# Mutating a minibinder against a DUF3862 protein

The target was the DUF3862 domain-containing protein from Lacticaseibacillus pantheris.

Target sequence: MKTDRKNDITLDAYNKITTSTSYDDVNKQLGEPNSINESVFSGTTTLIAVYMNKDMTQFATITFTNNAVSSKTETNLK

Starting binder sequence: GRVPVQRNRFLVPAADDPDRWVRVDETIYLDDDGEIYAEVELDEPVDPPYLEYHLQFNRAAARALVDEVGPEELREGNAADFQ

Modelled complex:
């Protein structure tokens, strides 16, 4: 179930996510994402995962290229 | 045949309980005619406006991807990798 995040994501936890961290490892650190979009083009898989706090104005969006973090953004994390 | 171009997973409120979230799985395919269509999986009724919002957003994103890359290139790129 994706709505039952036990602990809100902090800005500090978000900042510790590094490029090349795997999808599974990000989920161990942040919990399960609330939304996932996966696209494949020319052998490259792009996965966009949104991790939301209980206050849904606070979230992180993390993009994975072939299972590794390639970019990240956050909004309103504390 | 057809090739998948996007796989989406998202949460929508249950039809009978706005505080309970239901997982929806969606795969958007590109068919041989260059058209896209979606197959949607859910185990129970969900809130129709929230579902429709996600389906429309995802279809628009998939359409944009197909238009940007081209159906022939997507078909070739995805045939081997997107099982």

All structures and outcomes here were computed predictions, and none was measured.

## Step 1: Arg7His + Leu11Tyr

Arg7His + Leu11Tyr ranked worse than the starting design, which remained the incumbent. On the binder's first strand, Arg7 had formed a backbone-to-backbone hydrogen bond with target Glu38, and Leu11 had grazed target Asn34. The mutant could not be placed reliably on the target, so there were no new contacts to show which mutation was responsible.

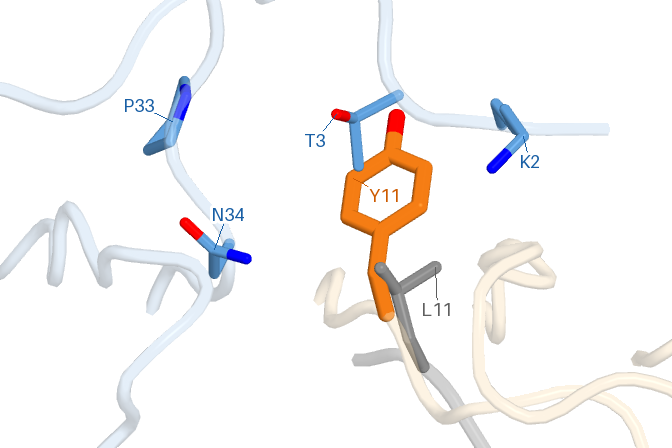
Leu11Tyr near target Thr3, Pro33 and Asn34, with the old side chain gray, the new one orange and target residues blue. Each close-up shows one of several predicted models, with close polar atoms joined by dashes; only those that persist from model to model count as bonds in the text.

## Step 2: Arg9Lys + Phe10Arg

The predicted effect of Arg9Lys + Phe10Arg was negative. In the first strand, Arg9 had hydrogen-bonded to target Tyr23 and met target Ile36 through both backbone pairing and packing, while Phe10 had lightly touched target Asn34 and Ser35. Lysine keeps arginine's charge with less reach, and Arg10 puts a charge in place of a ring. With no dependable model of the complex, the cause stayed open.

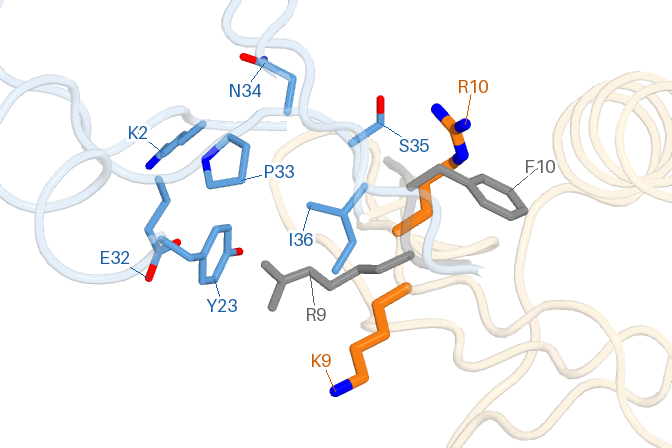
Arg9Lys + Phe10Arg beside target Tyr23, Asn34, Ser35 and Ile36.

## Step 3: Arg7Met + Trp21Phe + Val69Phe

Arg7Met + Trp21Phe + Val69Phe was predicted to be harmful. Arg7 had paired with the backbone of target Glu38, Trp21 in the second strand had rested on target Thr3, and Val69 in the first helix on target Phe41. The mutant's placement was uncertain, and the effects of a lost charge, a smaller ring and added bulk could not be separated.

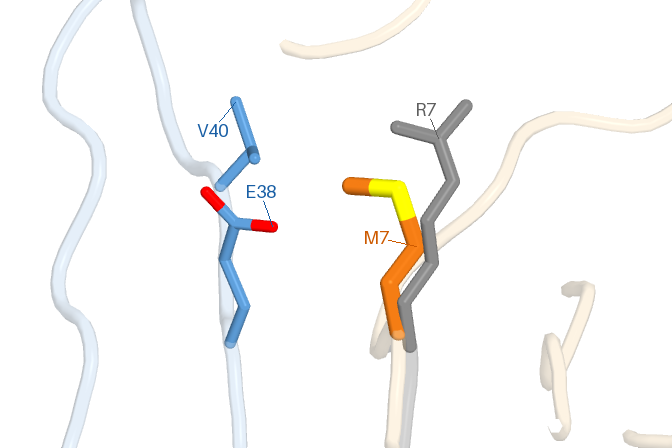
Arg7Met beside target Glu38 and Val40.

## Step 4: Leu11Met + Asp81Gly + Phe82Tyr

With Leu11Met + Asp81Gly + Phe82Tyr, the design ranked worse. Leu11 had only skimmed target Asn34. In the second helix, Asp81 had brushed target Val40, Ser42 and Gly43, and Phe82 had packed against that same valine. Glycine may have loosened the helix, or tyrosine's hydroxyl may have suited a nonpolar contact poorly, but no trustworthy pose emerged to support either idea.

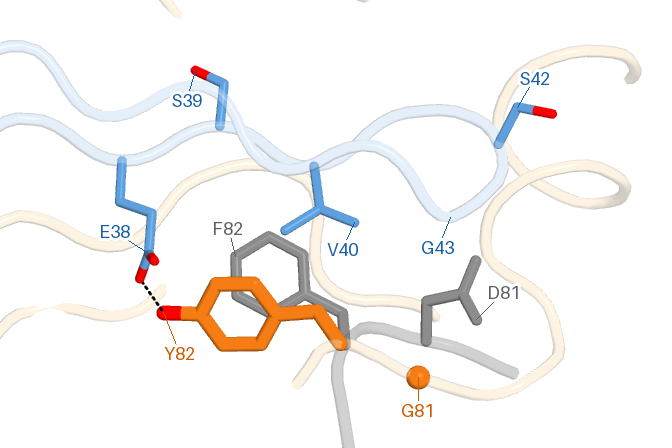
Asp81Gly + Phe82Tyr near target Ser39, Val40, Ser42 and Gly43.

## Step 5: Gln6Ser + Asn8Gln + Trp21Val

Gln6Ser + Asn8Gln + Trp21Val had a negative predicted effect, leaving the starting design as the incumbent. In the first strand, Gln6 had made glancing contact with target Asn37, Glu38 and Ser39, and Asn8 had hydrogen-bonded to target Asn37. Valine removed the broad Trp21 ring that had lain on target Thr3. Again the complex was too uncertain to explain the result.

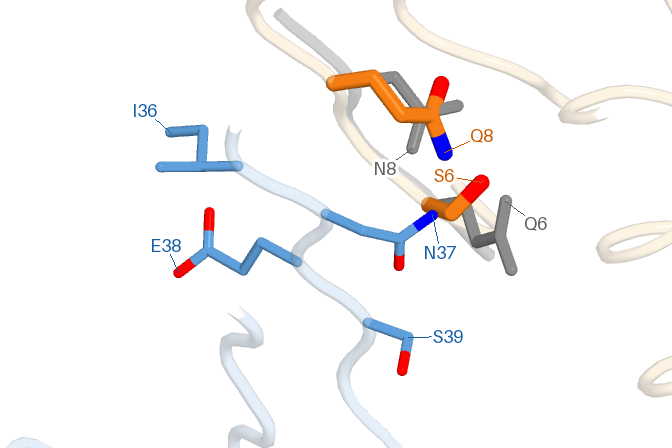
Gln6Ser + Asn8Gln along target Ile36, Asn37, Glu38 and Ser39.

## Step 6: Glu41Asp + Pro49Arg + Tyr53Phe

Glu41Asp + Pro49Arg + Tyr53Phe ranked better and became the incumbent. None of the replaced residues had touched the target consistently, nor did Asp41 in the binder's third strand. In the first helix, however, Arg49 now lay against target Met56, Phe53 packed on target Met52, Met56 and Phe59, and the unchanged Phe57 reached target Val50.

Losing the tyrosine hydroxyl plausibly let the ring settle on this hydrophobic patch, and replacing proline may have adjusted the helix. No mutation was tested alone, so the credit belonged to the set.

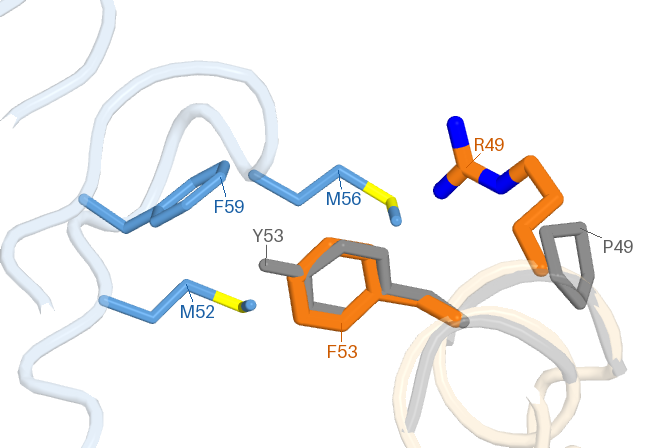
Pro49Arg + Tyr53Phe with target Met52, Met56 and Phe59, the old binder superimposed on the new pose.

## Step 7: Arg23Tyr + Glu73Arg

Arg23Tyr + Glu73Arg was predicted to be harmless, ranking about level with the incumbent, and was not kept. In the second strand, Tyr23 packed on target Met1, where Arg23 had made no lasting contact. In the second helix, Arg73 only grazed target Phe41, on which Glu73 had packed. The gain and loss may have cancelled, or both may have mattered little.

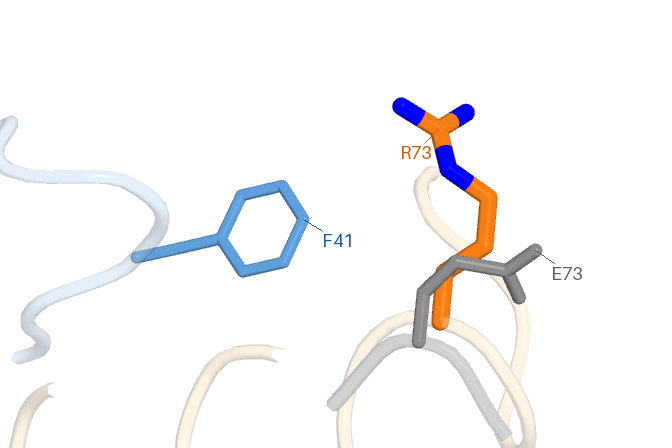
Glu73Arg next to target Phe41.

## Step 8: Phe53Met + Phe57Tyr + Asp81Asn

For Phe53Met + Phe57Tyr + Asp81Asn, the predicted effect was negative. Phe53 had covered target Met52, Met56 and Phe59, and Phe57 target Ile48, Val50 and Thr61, but neither replacement held a steady contact. Asn81 stayed on target Val40, and Leu11 gained packing on target Asn34. The first helix therefore seemed the likelier source of harm: methionine lacks a flat, rigid face, and tyrosine's hydroxyl is costly to bury without a partner.

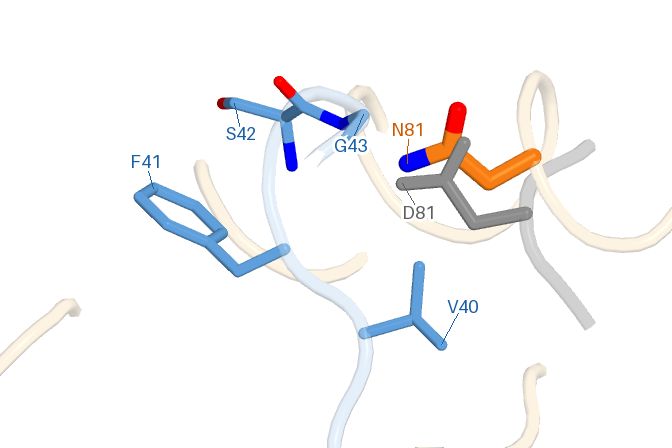
Asp81Asn near target Val40, Phe41 and Ser42, with the old binder overlaid on the new pose.

## Step 9: Arg9Asn + Leu74Arg + Phe82Leu

Arg9Asn + Leu74Arg + Phe82Leu ranked about the same, and the incumbent stayed. Asn9 preserved the backbone hydrogen bond to target Ile36, which does not require an arginine side chain. In the second helix, Arg74 lost the leucine's contact with target Phe41, while Leu82 kept target Val40 but not Ser39. Gains elsewhere may have compensated: the Val5 backbone hydrogen-bonded to target Ser39, Gln6 packed on target Asn37, and Leu65 on target Phe41.

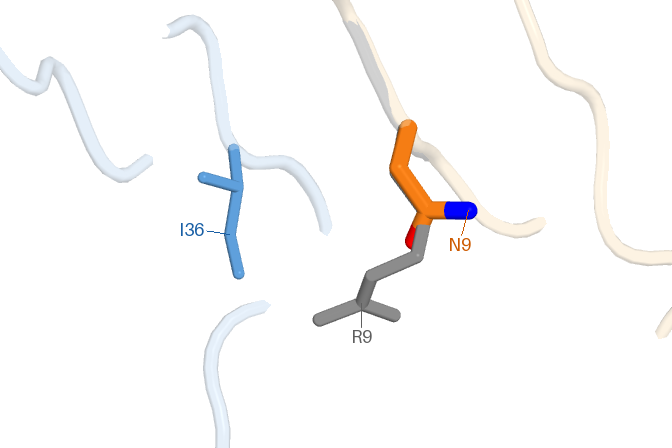
Arg9Asn beside target Ile36.

## Step 10: Glu68Arg + Asp81Ala

Glu68Arg + Asp81Ala was predicted to be helpful, and both mutations were carried forward. Position 68, in the first helix, had no stable target contact before or after, and Ala81 packed on target Val40 just as Asp81 had. The contacts did not explain the gain. Alanine may have suited a helix and a nonpolar neighbor better, or the binder's reduced negative charge may have helped.

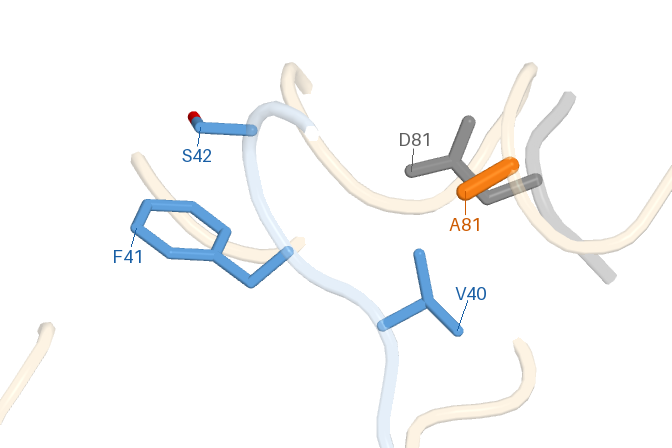
Asp81Ala near target Val40, Phe41 and Ser42.

## Step 11: Phe57Leu + Glu73Lys

Phe57Leu + Glu73Lys ranked far worse than the new incumbent. Lys73 still packed on target Phe41, but Leu57 lost the ring's contacts with target Ile48, Val50 and Thr61. Along the first helix, Tyr50 and Phe53 both left target Met52, and Tyr50 lost its hydrogen bond to the backbone of target Lys54. Asn78 gained one to the backbone of target Val40. The pattern suggested that hydrophobicity alone was insufficient at position 57, and that the ring helped seat the helix.

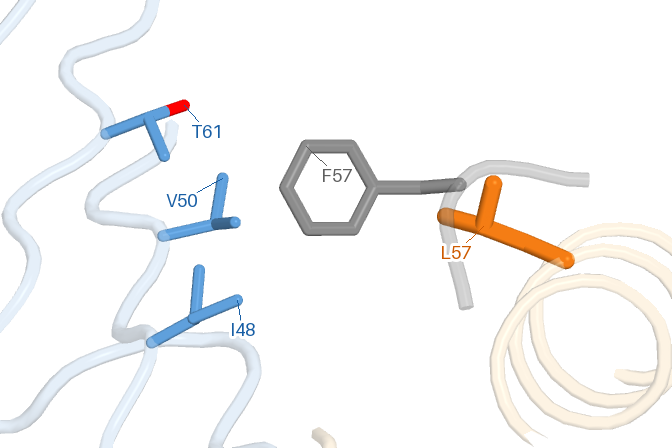
Phe57Leu with target Ile48, Val50 and Thr61.

## Step 12: Asn8Leu + Phe57Val

The predicted effect of Asn8Leu + Phe57Val was strongly negative. Asn8 had packed against and hydrogen-bonded to target Asn37, and leucine's side chain cannot make such a bond. Valine was probably too short to span target Ile48, Val50 and Thr61 as Phe57 had. The mutant had no reliable placement, so both readings remained inferences.

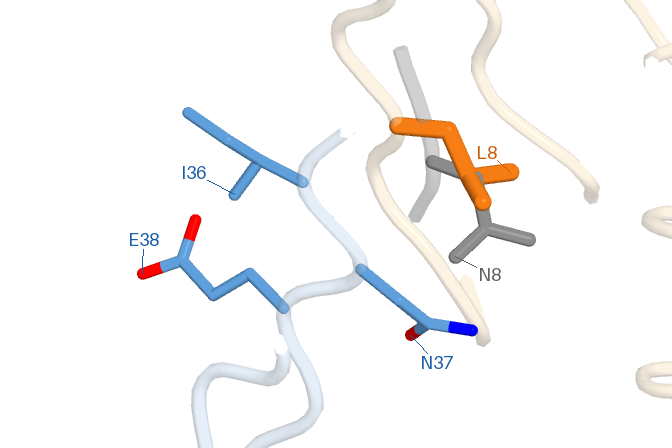
Asn8Leu beside target Ile36, Asn37 and Glu38.

## Step 13: Leu65Phe + Asn78Gly

With Leu65Phe + Asn78Gly, the design ranked better and replaced the incumbent. In the first helix, Leu65 had scarcely reached target Ser39, whereas Phe65 packed on target Ser39 and Phe41. In the second helix, Gly78 gave up the asparagine's faint contacts with target Val40 and Phe41.

Elsewhere, Gln6 gained packing on target Asn37, Asn8 lost its hydrogen bond to that residue, and Phe82 left target Ser39 and Val40. The new contact between aromatic rings may have outweighed those losses, though the glycine could also have contributed.

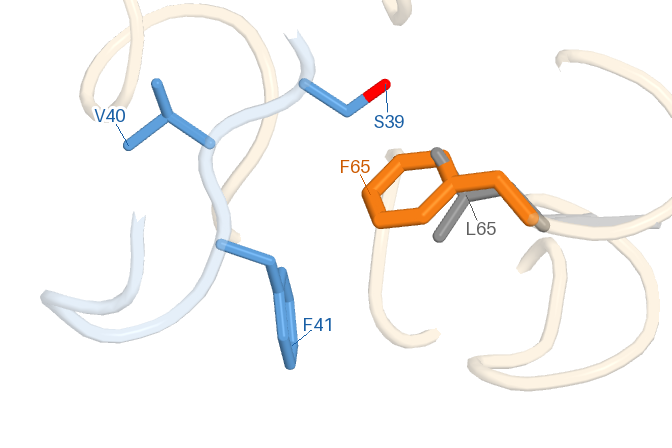
Leu65Phe with target Ser39, Val40 and Phe41.

## Step 14: Tyr50Pro + Ala64Arg

Tyr50Pro + Ala64Arg, both in the first helix, was predicted to be very harmful. Tyr50 had packed on target Met52 and Met56 and hydrogen-bonded to the backbone of target Lys54. Pro50 kept only the Met56 contact, and neither residue at position 64 engaged the target steadily.

Phe53 also lost target Met56, which now met binder Pro13 and Trp21, while Leu11 reached target Met1. Proline lacks the aromatic ring and hydroxyl and constrains the backbone, so it plausibly shifted how the binder sat.

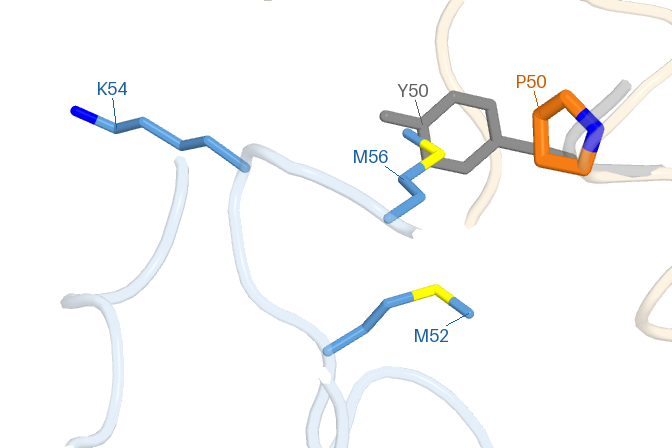
Tyr50Pro near target Met52, Lys54 and Met56.

## Step 15: Phe53Ala + Phe57Asp

Phe53Ala + Phe57Asp ranked far worse. Neither new residue maintained contact with the hydrophobic surface that the rings had covered. Tyr50 also lost target Met52 and Lys54, and Val5 lost its backbone hydrogen bond to target Ser39, although Asn8 regained its bond to target Asn37. Alanine presumably left too little to pack, while aspartate offered a charge to a largely nonpolar patch.

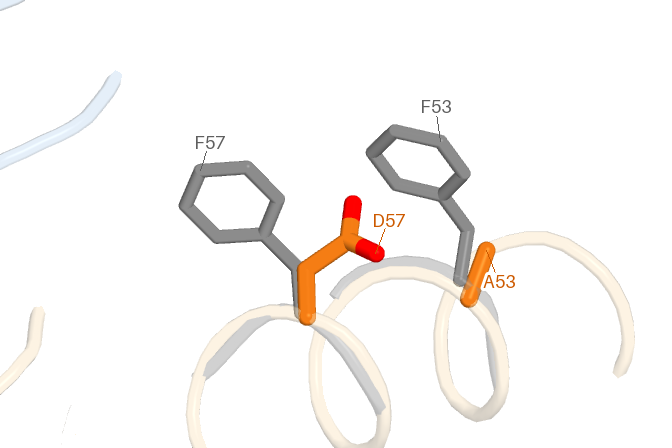
Phe53Ala + Phe57Asp with the old binder superimposed on the new pose and no target residue near enough to draw.

## Step 16: Leu11Tyr + Phe53Leu + Asn58His

Leu11Tyr + Phe53Leu + Asn58His had a strongly negative predicted effect and was discarded. Leu11 had paired with the backbone of target Asn34, Phe53 had packed on target Met52, Met56 and Phe59, and Asn58 in the first helix had hydrogen-bonded to target Asn37. No credible pose was obtained. The outcome resembled earlier steps that removed Phe53, but Leu11Tyr had also appeared in a worse design, so the blame could not be assigned.

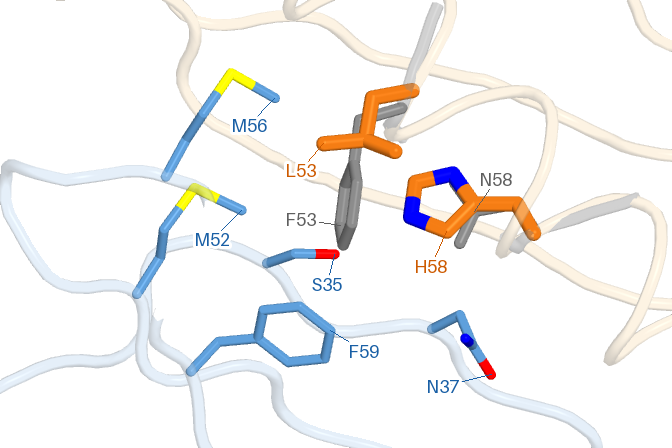
Phe53Leu + Asn58His near target Asn37, Met52, Met56 and Phe59, with the variant overlaid on the earlier design's pose.

## The resulting design

The best design came from step 13 and ranked far better than the start, with a confidently predicted interface. It carried Glu41Asp + Pro49Arg + Tyr53Phe + Leu65Phe + Glu68Arg + Asn78Gly + Asp81Ala.

Final binder sequence: GRVPVQRNRFLVPAADDPDRWVRVDETIYLDDDGEIYAEVDLDEPVDPRYLEFHLQFNRAAARAFVDRVGPEELREGGAAAFQ

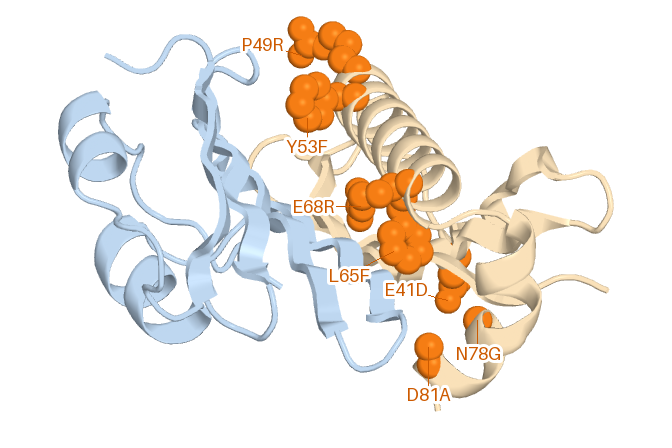
The whole final complex, with the target pale blue, the binder pale orange and side chains that differ from the start as orange spheres.

## What the predictions favored

The predictions favored a binder strand, residues 5 to 11, running along target Asn34 to Ser39. Its hydrogen bonds came from the backbone, and position 9 accepted asparagine in place of arginine.

Side-chain preferences were clearest in the first helix: phenylalanine at 53 over target Met52, Met56 and Phe59, phenylalanine at 57 over target Ile48, Val50 and Thr61, and tyrosine at 50 to pack on the methionines and hydrogen-bond to the backbone of target Lys54. The long Arg49 added packing on target Met56, and the polar Asn58 bonded to target Asn37. Further along, the best design set aromatic Phe65, with Val69, Glu73 and Leu74, around target Phe41, and a small alanine at 81 on target Val40. Binder positions 73, 74 and 82 appeared more tolerant.

The predictions disfavored proline at 50, non-aromatic residues at 53, and smaller, charged or hydroxyl-bearing replacements at 57. Every mutation was tried alongside others, so these preferences were inferred from contacts and recurring patterns.